Target, a DUF4087 domain-containing protein from unclassified Cyanobacteriota (possibly one domain of it): MNQKLIKTLGLWVGLMIFSGSPAYAVEKRCGWIDNPTPANWFLTDRNNTWTISAQGGYQAKGMDKIPDVTTGQFIKTNGNYGYACGCMNVTTDKRKKRIIQIQSFTQLKLNQCRTDRSLPPR

Starting minibinder: NEFKEKYGIEGNYGFALFQAVRDPSIPIEQQYEFYIKLNPESKYTLEQFKKYYELYKKYKKERQ

Computed backbone of the complex, before any changes:
Amino acid sequence: MNQKLIKTLGLWVGLMIFSGSPAYAVEKRCGWIDNPTPANWFLTDRNNTWTISAQGGYQAKGMDKIPDVTTGQFIKTNGNYGYACGCMNVTTDKRKKRIIQIQSFTQLKLNQCRTDRSLPPR
Amino acid sequence: NEFKEKYGIEGNYGFALFQAVRDPSIPIEQQYEFYIKLNPESKYTLEQFKKYYELYKKYKKERQ
Repeated sequence: MNQKLIKTLGLWVGLMIFSGSPAYAVEKRCGWIDNPTPANWFLTDRNNTWTISAQGGYQAKGMDKIPDVTTGQFIKTNGNYGYACGCMNVTTDKRKKRIIQIQSFTQLKLNQCRTDRSLPPR
Repeated sequence: NEFKEKYGIEGNYGFALFQAVRDPSIPIEQQYEFYIKLNPESKYTLEQFKKYYELYKKYKKERQ
């Protein structure tokens, strides 16, 4: 009786320590990086259009991981606003379709998104 | 980058300065308002934002 109780308690303590928050797993997501107007940023990948930042009061952590995307492989749609192609390592809120945290950002050539059949055309 | 290392400016505040320099047609006060609305607990003031905006402009110009 005491032996089963001790082993069960030990196992539960170990499992509790191991079961940290998996809801914040880092994911690599690639696609169109849109900045169409001030304070509005989106990632459109094969799965969703994810909100990175929205003028109404949302902004992901780690926005400073986004470099100056305008220096080459970028299409201007409104002054210095427009879109690029990129990959990001991020955490997400899948219910709200939001980027929570940007860990890293790699800008790609525009043609990489243009030829990707899983992405909407631009 | 060298500017962030020299002045210890990072995160979404550093991003806001970059965005402000990228679009000089928007008044600096409006650029600060965008930042503070999204970061209401920020300790940075408009006066500090204007100071670092001018320093960042100088930094970018020197690297061109």

All structures and outcomes here were predicted by a model, and none was checked by experiment.

## Trial 1

The binder swaps Asn12→Thr, Arg22→Leu and Asn39→His decreased predicted affinity, leaving the starting design as the incumbent. Asn12 and Asn39 had hydrogen-bonded to target Gln59, Asn12 also to the target backbone at Ala60 and Met63, and Arg22 to target Asn35. The variant could not be placed reliably, perhaps because these polar links were disturbed together.

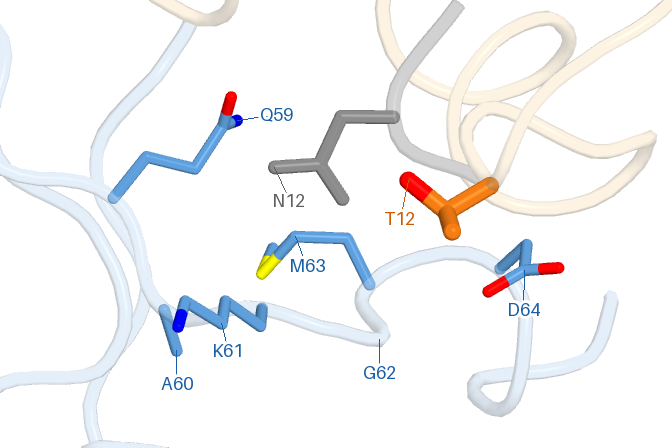
Asn12→Thr overlaid on the earlier pose near target Gln59 and Met63, with the old side chain gray, the new one orange and target residues blue. Each close-up shows one of several predicted models, with close polar atoms joined by dashes; the discussion ignores those that don't recur across predictions.

## Trial 2

Gly11→Asn, Phe15→Glu and Phe18→Leu came out behind in the prediction. Binder Phe15 had rested against target Trp41, Met63 and Asp64, while Gly11 and Phe18 met target Asp64 and Asp68, respectively. No dependable pose emerged. Glutamate plausibly suited neither the greasy Trp41–Met63 patch nor the acid beside it.

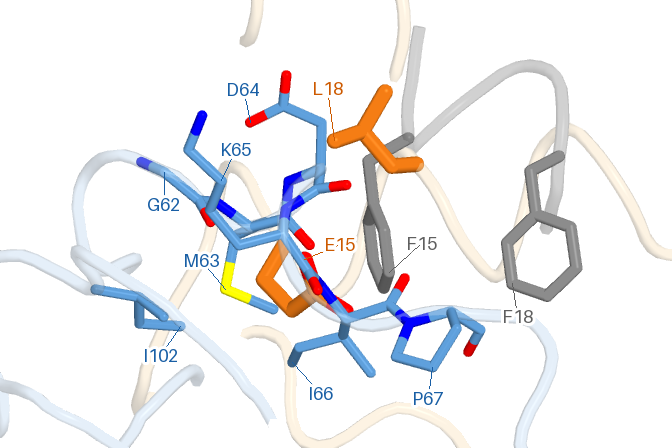
Phe15→Glu and Phe18→Leu overlaid on the earlier pose near target Met63, Asp64 and Ile66.

## Trial 3

Together, Lys4→Arg, Gln19→Asn and Asp23→Ala were predicted to weaken binding. Binder Lys4 had hydrogen-bonded to the backbone of target Asp64, and Gln19 only grazed the target. Asp23 had hydrogen-bonded to target Tyr81, which alanine's methyl group cannot do. That loss may have mattered, but the variant's placement was too uncertain to tell.

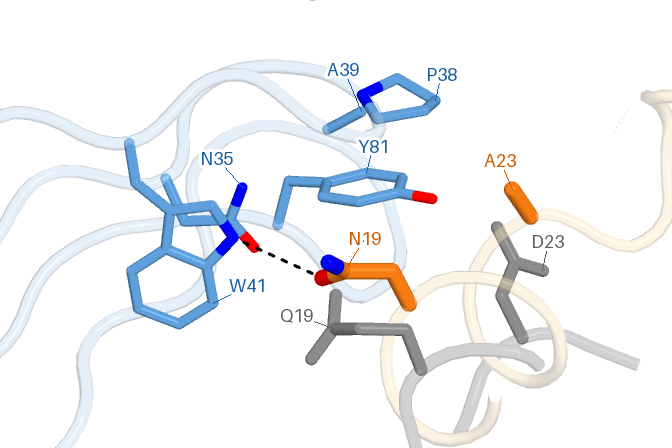
Asp23→Ala and Gln19→Asn with target Asn35, Trp41 and Tyr81.

## Trial 4

With Asn12→Asp, Arg22→Tyr and Asn39→Gln, the design was less likely to bind, by the model, and had no trustworthy pose. Aspartate keeps asparagine's shape but loses its hydrogen-bond donor, which binder Asn12 may have needed for the target backbone. The other swaps altered the partners of target Asn35 and Gln59, so the blame could not be divided.

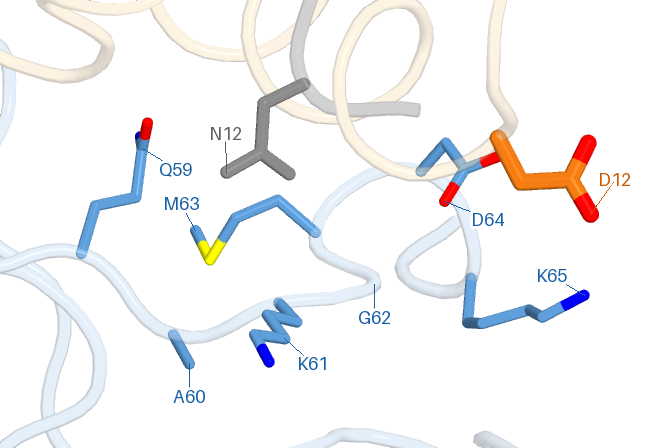
Asn12→Asp overlaid on the earlier pose beside target Gln59, Ala60 and Met63.

## Trial 5

Gly14→Leu, Tyr35→Phe and Lys61→Glu greatly increased predicted affinity, and this design became the incumbent. The contacts hardly explained it. Binder Leu14 only brushed target Asp64, and Phe35 and Glu61 made no lasting contact. Binder Arg22 gained a hydrogen bond to the backbone of target Asn80, while Gly11 lost its bond to target Asp64. Replacing a flexible glycine may have steadied the binder's second helix.

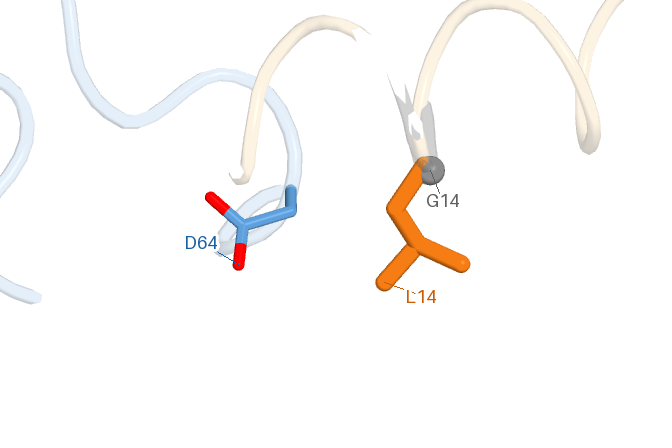
Gly14→Leu beside target Asp64.

## Trial 6

Gly11→Val, Arg22→Asn and Ile26→Met were predicted to be severely damaging. In the incumbent, binder Gly11 skimmed target Asp64, Arg22 hydrogen-bonded to target Asn35 and Asn80, and Ile26 lay against target Pro38. The model could not settle on a pose. Valine may have crowded the close approach to Asp64, or asparagine may have lacked arginine's reach.

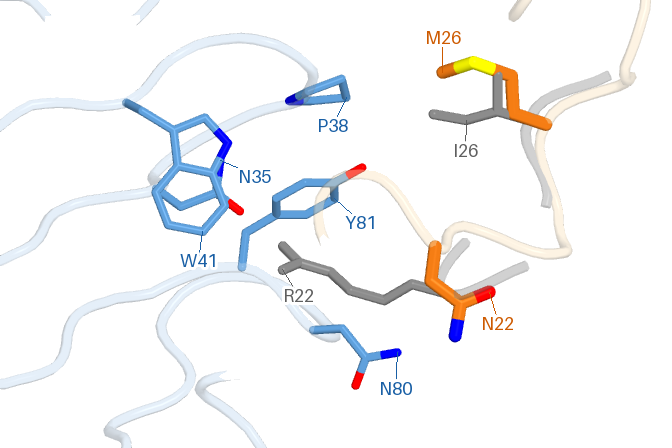
Arg22→Asn and Ile26→Met overlaid on the earlier pose near target Asn35, Pro38 and Asn80.

## Trial 7

Phe18→Asn and Leu38→Gln came out far ahead in the prediction, and both were carried forward. Binder Leu38, in the third helix, had lain along the target's Gly57–Gln59 strand. Glutamine stayed against target Tyr58 and Gln59 and added hydrogen bonds to Ser53, Gln59 and the backbone of Ala39 and Ala54, apparently suiting this polar surface.

Binder Phe34 and Lys37 also settled against target Ala39 and Gly56, respectively. Asn18 gave up the old ring's contact with target Asp68, so that contact seemed dispensable. Neither swap could be credited alone.

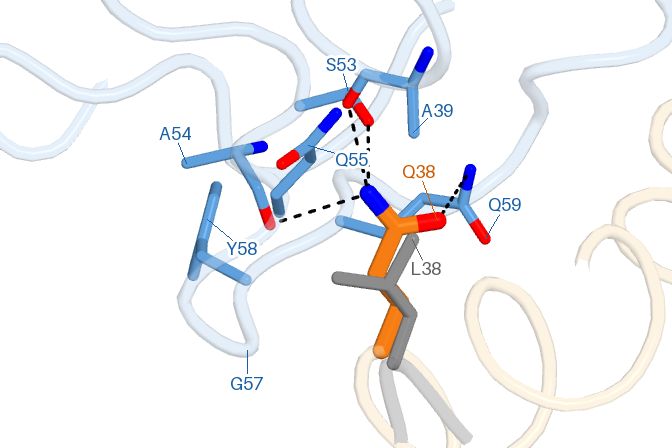
Leu38→Gln with target Ala39, Ser53, Ala54, Tyr58 and Gln59.

## Trial 8

Ala16→Gln, Gln31→Trp and Gln38→Ala were predicted to strengthen binding, giving a new incumbent. Binder positions 16 and 31 had made no stable contact. Now Gln16 hydrogen-bonded to target Gln59, and Trp31 lay against target Pro38, a pairing of rings common in proteins.

Binder Ala38 gave up glutamine's hydrogen bonds but still fitted against target Gly57, Tyr58 and Gln59, while Lys37 left target Gly56. Those bonds were evidently not essential, although the other swaps may have masked a cost.

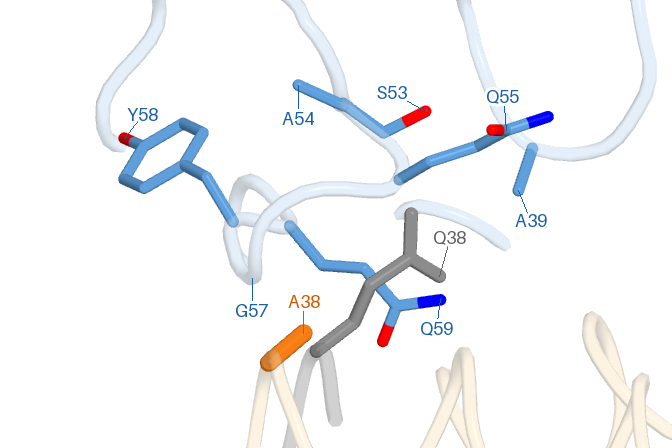
Gln38→Ala with target Ser53, Gly57, Tyr58 and Gln59.

## Trial 9

Predicted affinity decreased with Phe34→Tyr, Ala38→Lys and Asn39→Asp. Binder Tyr34 kept its packing and hydrogen-bonded to target Gln55, Lys38 bonded to the backbone of target Ala39, and Arg22 regained target Asn35. However, Asp39 lost its hydrogen bond to target Gln59, as did binder Asn12 and Gln16, and Arg22's salt bridge to target Asp68 broke. These losses probably outweighed the new bonds.

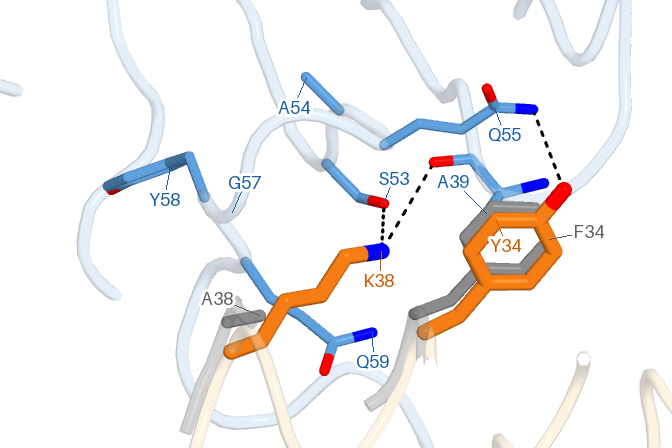
Ala38→Lys and Phe34→Tyr with target Ala39, Gln55 and Gln59.

## Trial 10

Gln16→Ile, Asp23→Lys and Phe34→Val left the design much less likely to bind, by the model, with no reliable pose. Isoleucine could not reproduce Gln16's hydrogen bond to target Gln59, and lysine reversed the charge facing target Tyr81. Valine was probably too small to cover target Pro38, Ala39 and Gln55 as Phe34 had.

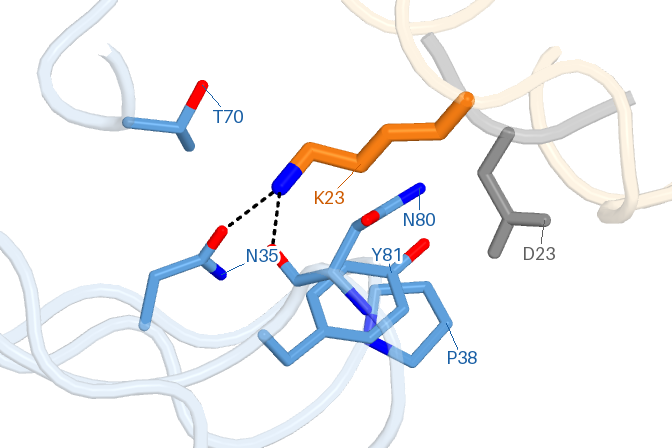
Asp23→Lys with target Asn35, Asn80 and Tyr81.

## Trial 11

Phe15→Trp, Asp23→Arg and Ala38→Lys fell far behind in the prediction, and the binder's position became uncertain. Lys38 had been compatible with a pose in trial 9, which cast suspicion on the other swaps. Tryptophan may have overfilled the space by target Trp41 and Met63, or arginine may have disrupted the contact with target Tyr81.

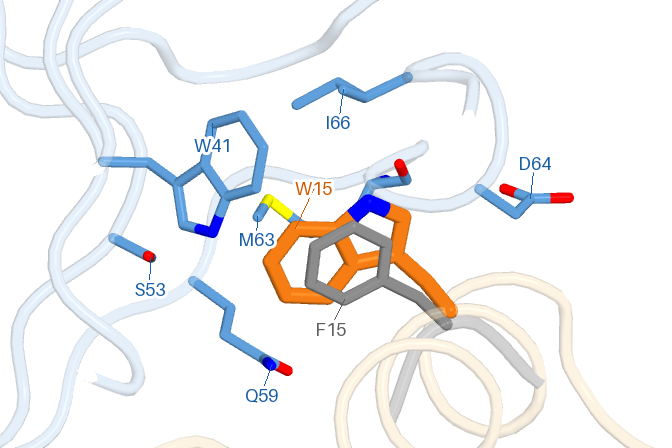
Phe15→Trp overlaid on the earlier pose near target Trp41, Met63 and Asp64.

## Trial 12

Phe15→Leu, Trp31→Val and Ala38→His sharply decreased predicted affinity. The aromatic rings that had met target Trp41, Met63 and Pro38 gave way to smaller side chains, while a ring was added against the target's Gly57–Gln59 strand. No convincing pose remained, so lost packing and crowding were both possible causes.

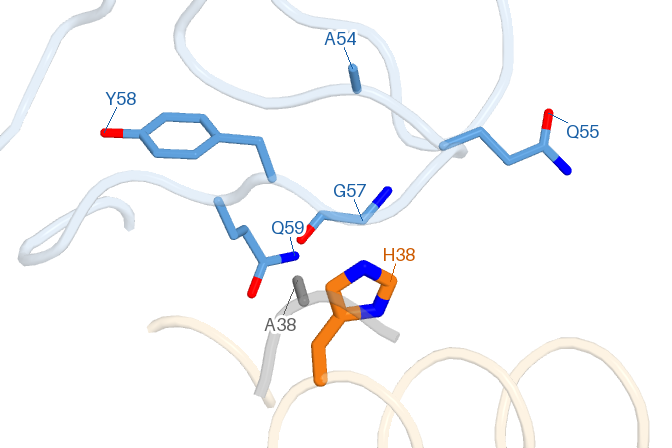
Ala38→His with target Gly57, Tyr58 and Gln59.

## Trial 13

The pair Phe15→Lys and Lys37→Tyr was predicted to weaken binding greatly. Binder Lys15 still lay against target Trp41 and Met63 and hydrogen-bonded to the backbone of Ile66, while position 37 remained marginal. However, the binder shifted, and its Phe34 left target Pro38. A flexible, charged chain may have seated the helix less well than the phenyl ring.

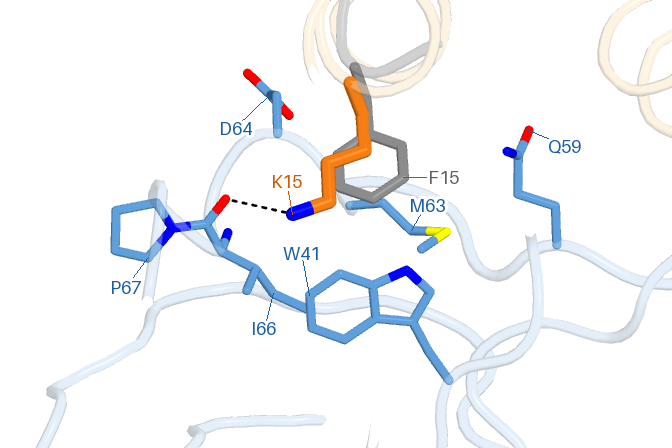
Phe15→Lys with target Trp41, Met63 and Ile66.

## Trial 14

The model predicted Asn12→Glu with Phe15→Tyr to be very damaging. Binder Asn12 had hydrogen-bonded to target Gln59 and the backbone of Ala60, Gly62 and Met63, whereas the longer, charged glutamate merely grazed this loop. Tyr15 hydrogen-bonded to target Trp41 instead of packing against it, and binder Phe34 lost target Pro38. The new bond apparently could not repay these losses.

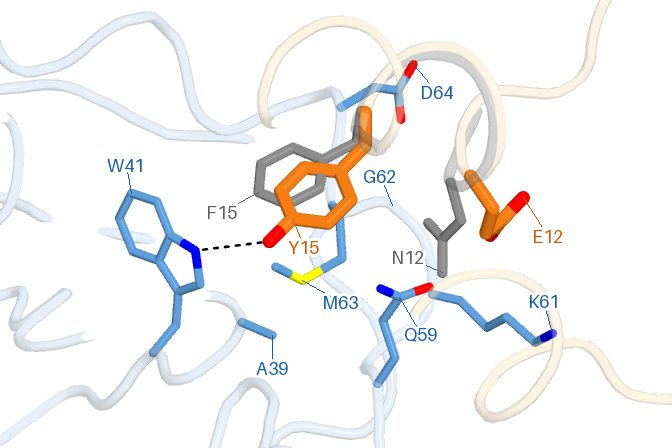
Phe15→Tyr and Asn12→Glu with target Trp41, Gln59, Gly62 and Met63.

## Trial 15

Predicted affinity dropped steeply with Phe15→Leu and Gln19→Arg, and the model found no clear pose. Binder Gln19 had made only glancing contact with target Asn35 and Trp41. Leucine may have covered target Trp41 and Met63 less well than phenylalanine, although the bulkier arginine could also have interfered.

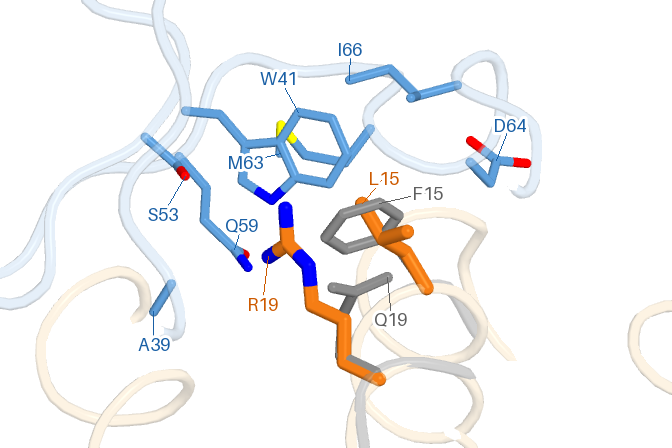
Gln19→Arg and Phe15→Leu overlaid on the earlier pose near target Ala39, Trp41 and Met63.

## Trial 16

Gly11→Asp, Phe15→Tyr and Asp23→Arg made binding far less likely, by the model. Tyr15 had allowed a pose in trial 14, but this variant could not be placed. The new aspartate may have been repelled by target Asp64, which Gly11 had skirted, and arginine displaced the acid that hydrogen-bonded to target Tyr81.

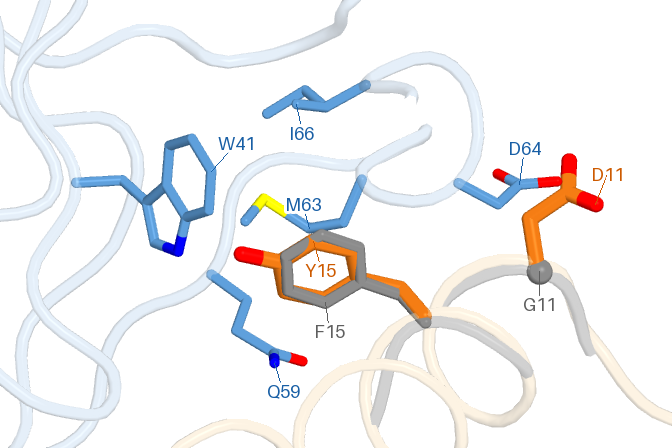
Phe15→Tyr and Gly11→Asp overlaid on the earlier pose near target Trp41, Met63 and Asp64.

## Trial 17

Lys4→Phe, Arg22→Tyr and Ala38→Val came out behind in the prediction. Binder Lys4 and Arg22 had formed salt bridges with target Asp64 and Asp68, which uncharged rings could not keep. Phe4 made no lasting contact, Tyr22 lay against target Thr70 and Asn80 and bonded to the latter's backbone, and Val38 kept alanine's partners. Smaller gains and losses appeared elsewhere, but the missing charge pairs were a plausible cause.

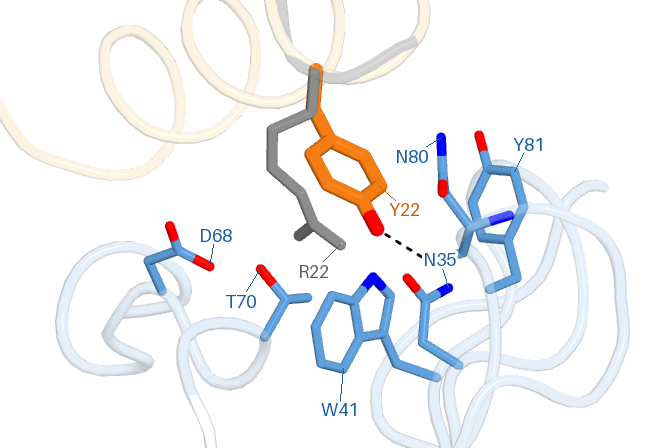
Arg22→Tyr with target Asp68, Thr70 and Asn80.

## What this target wants

The best design came from trial 8 and was far ahead of the start in the prediction, with a confidently modelled interface. It carried Gly14→Leu, Ala16→Gln, Phe18→Asn, Gln31→Trp, Tyr35→Phe, Leu38→Ala and Lys61→Glu.

Final minibinder: NEFKEKYGIEGNYLFQLNQAVRDPSIPIEQWYEFFIKANPESKYTLEQFKKYYELYKKYKEERQ

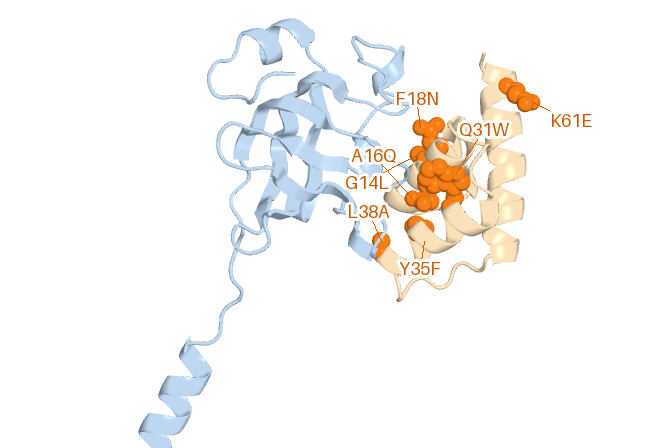
The whole final complex, with the target pale blue, the binder pale orange and side chains that differ from the start as orange spheres.

Every trial combined swaps, so preferences at single positions remain inferences. The predictions favored phenylalanine at binder position 15 against target Trp41 and Met63, with Ile26, Trp31 and Phe34 providing nonpolar cover for target Pro38. They favored neutral amides at binder positions 12, 16 and 39 around target Gln59, with Asn12 also gripping the adjoining backbone. Positive side chains at binder positions 4 and 22 paired with target Asp64 and Asp68, and binder Asp23 held target Tyr81. Binder position 38 was more flexible, with both glutamine and alanine appearing in improved designs.

The predictions argued against replacing binder Gly11, Asn12, Phe15 or Asp23, since every design that did so fell behind. They also disfavored placing acids beside target Gln59 and giving up the existing hydrogen bonds and salt bridges for new contacts elsewhere.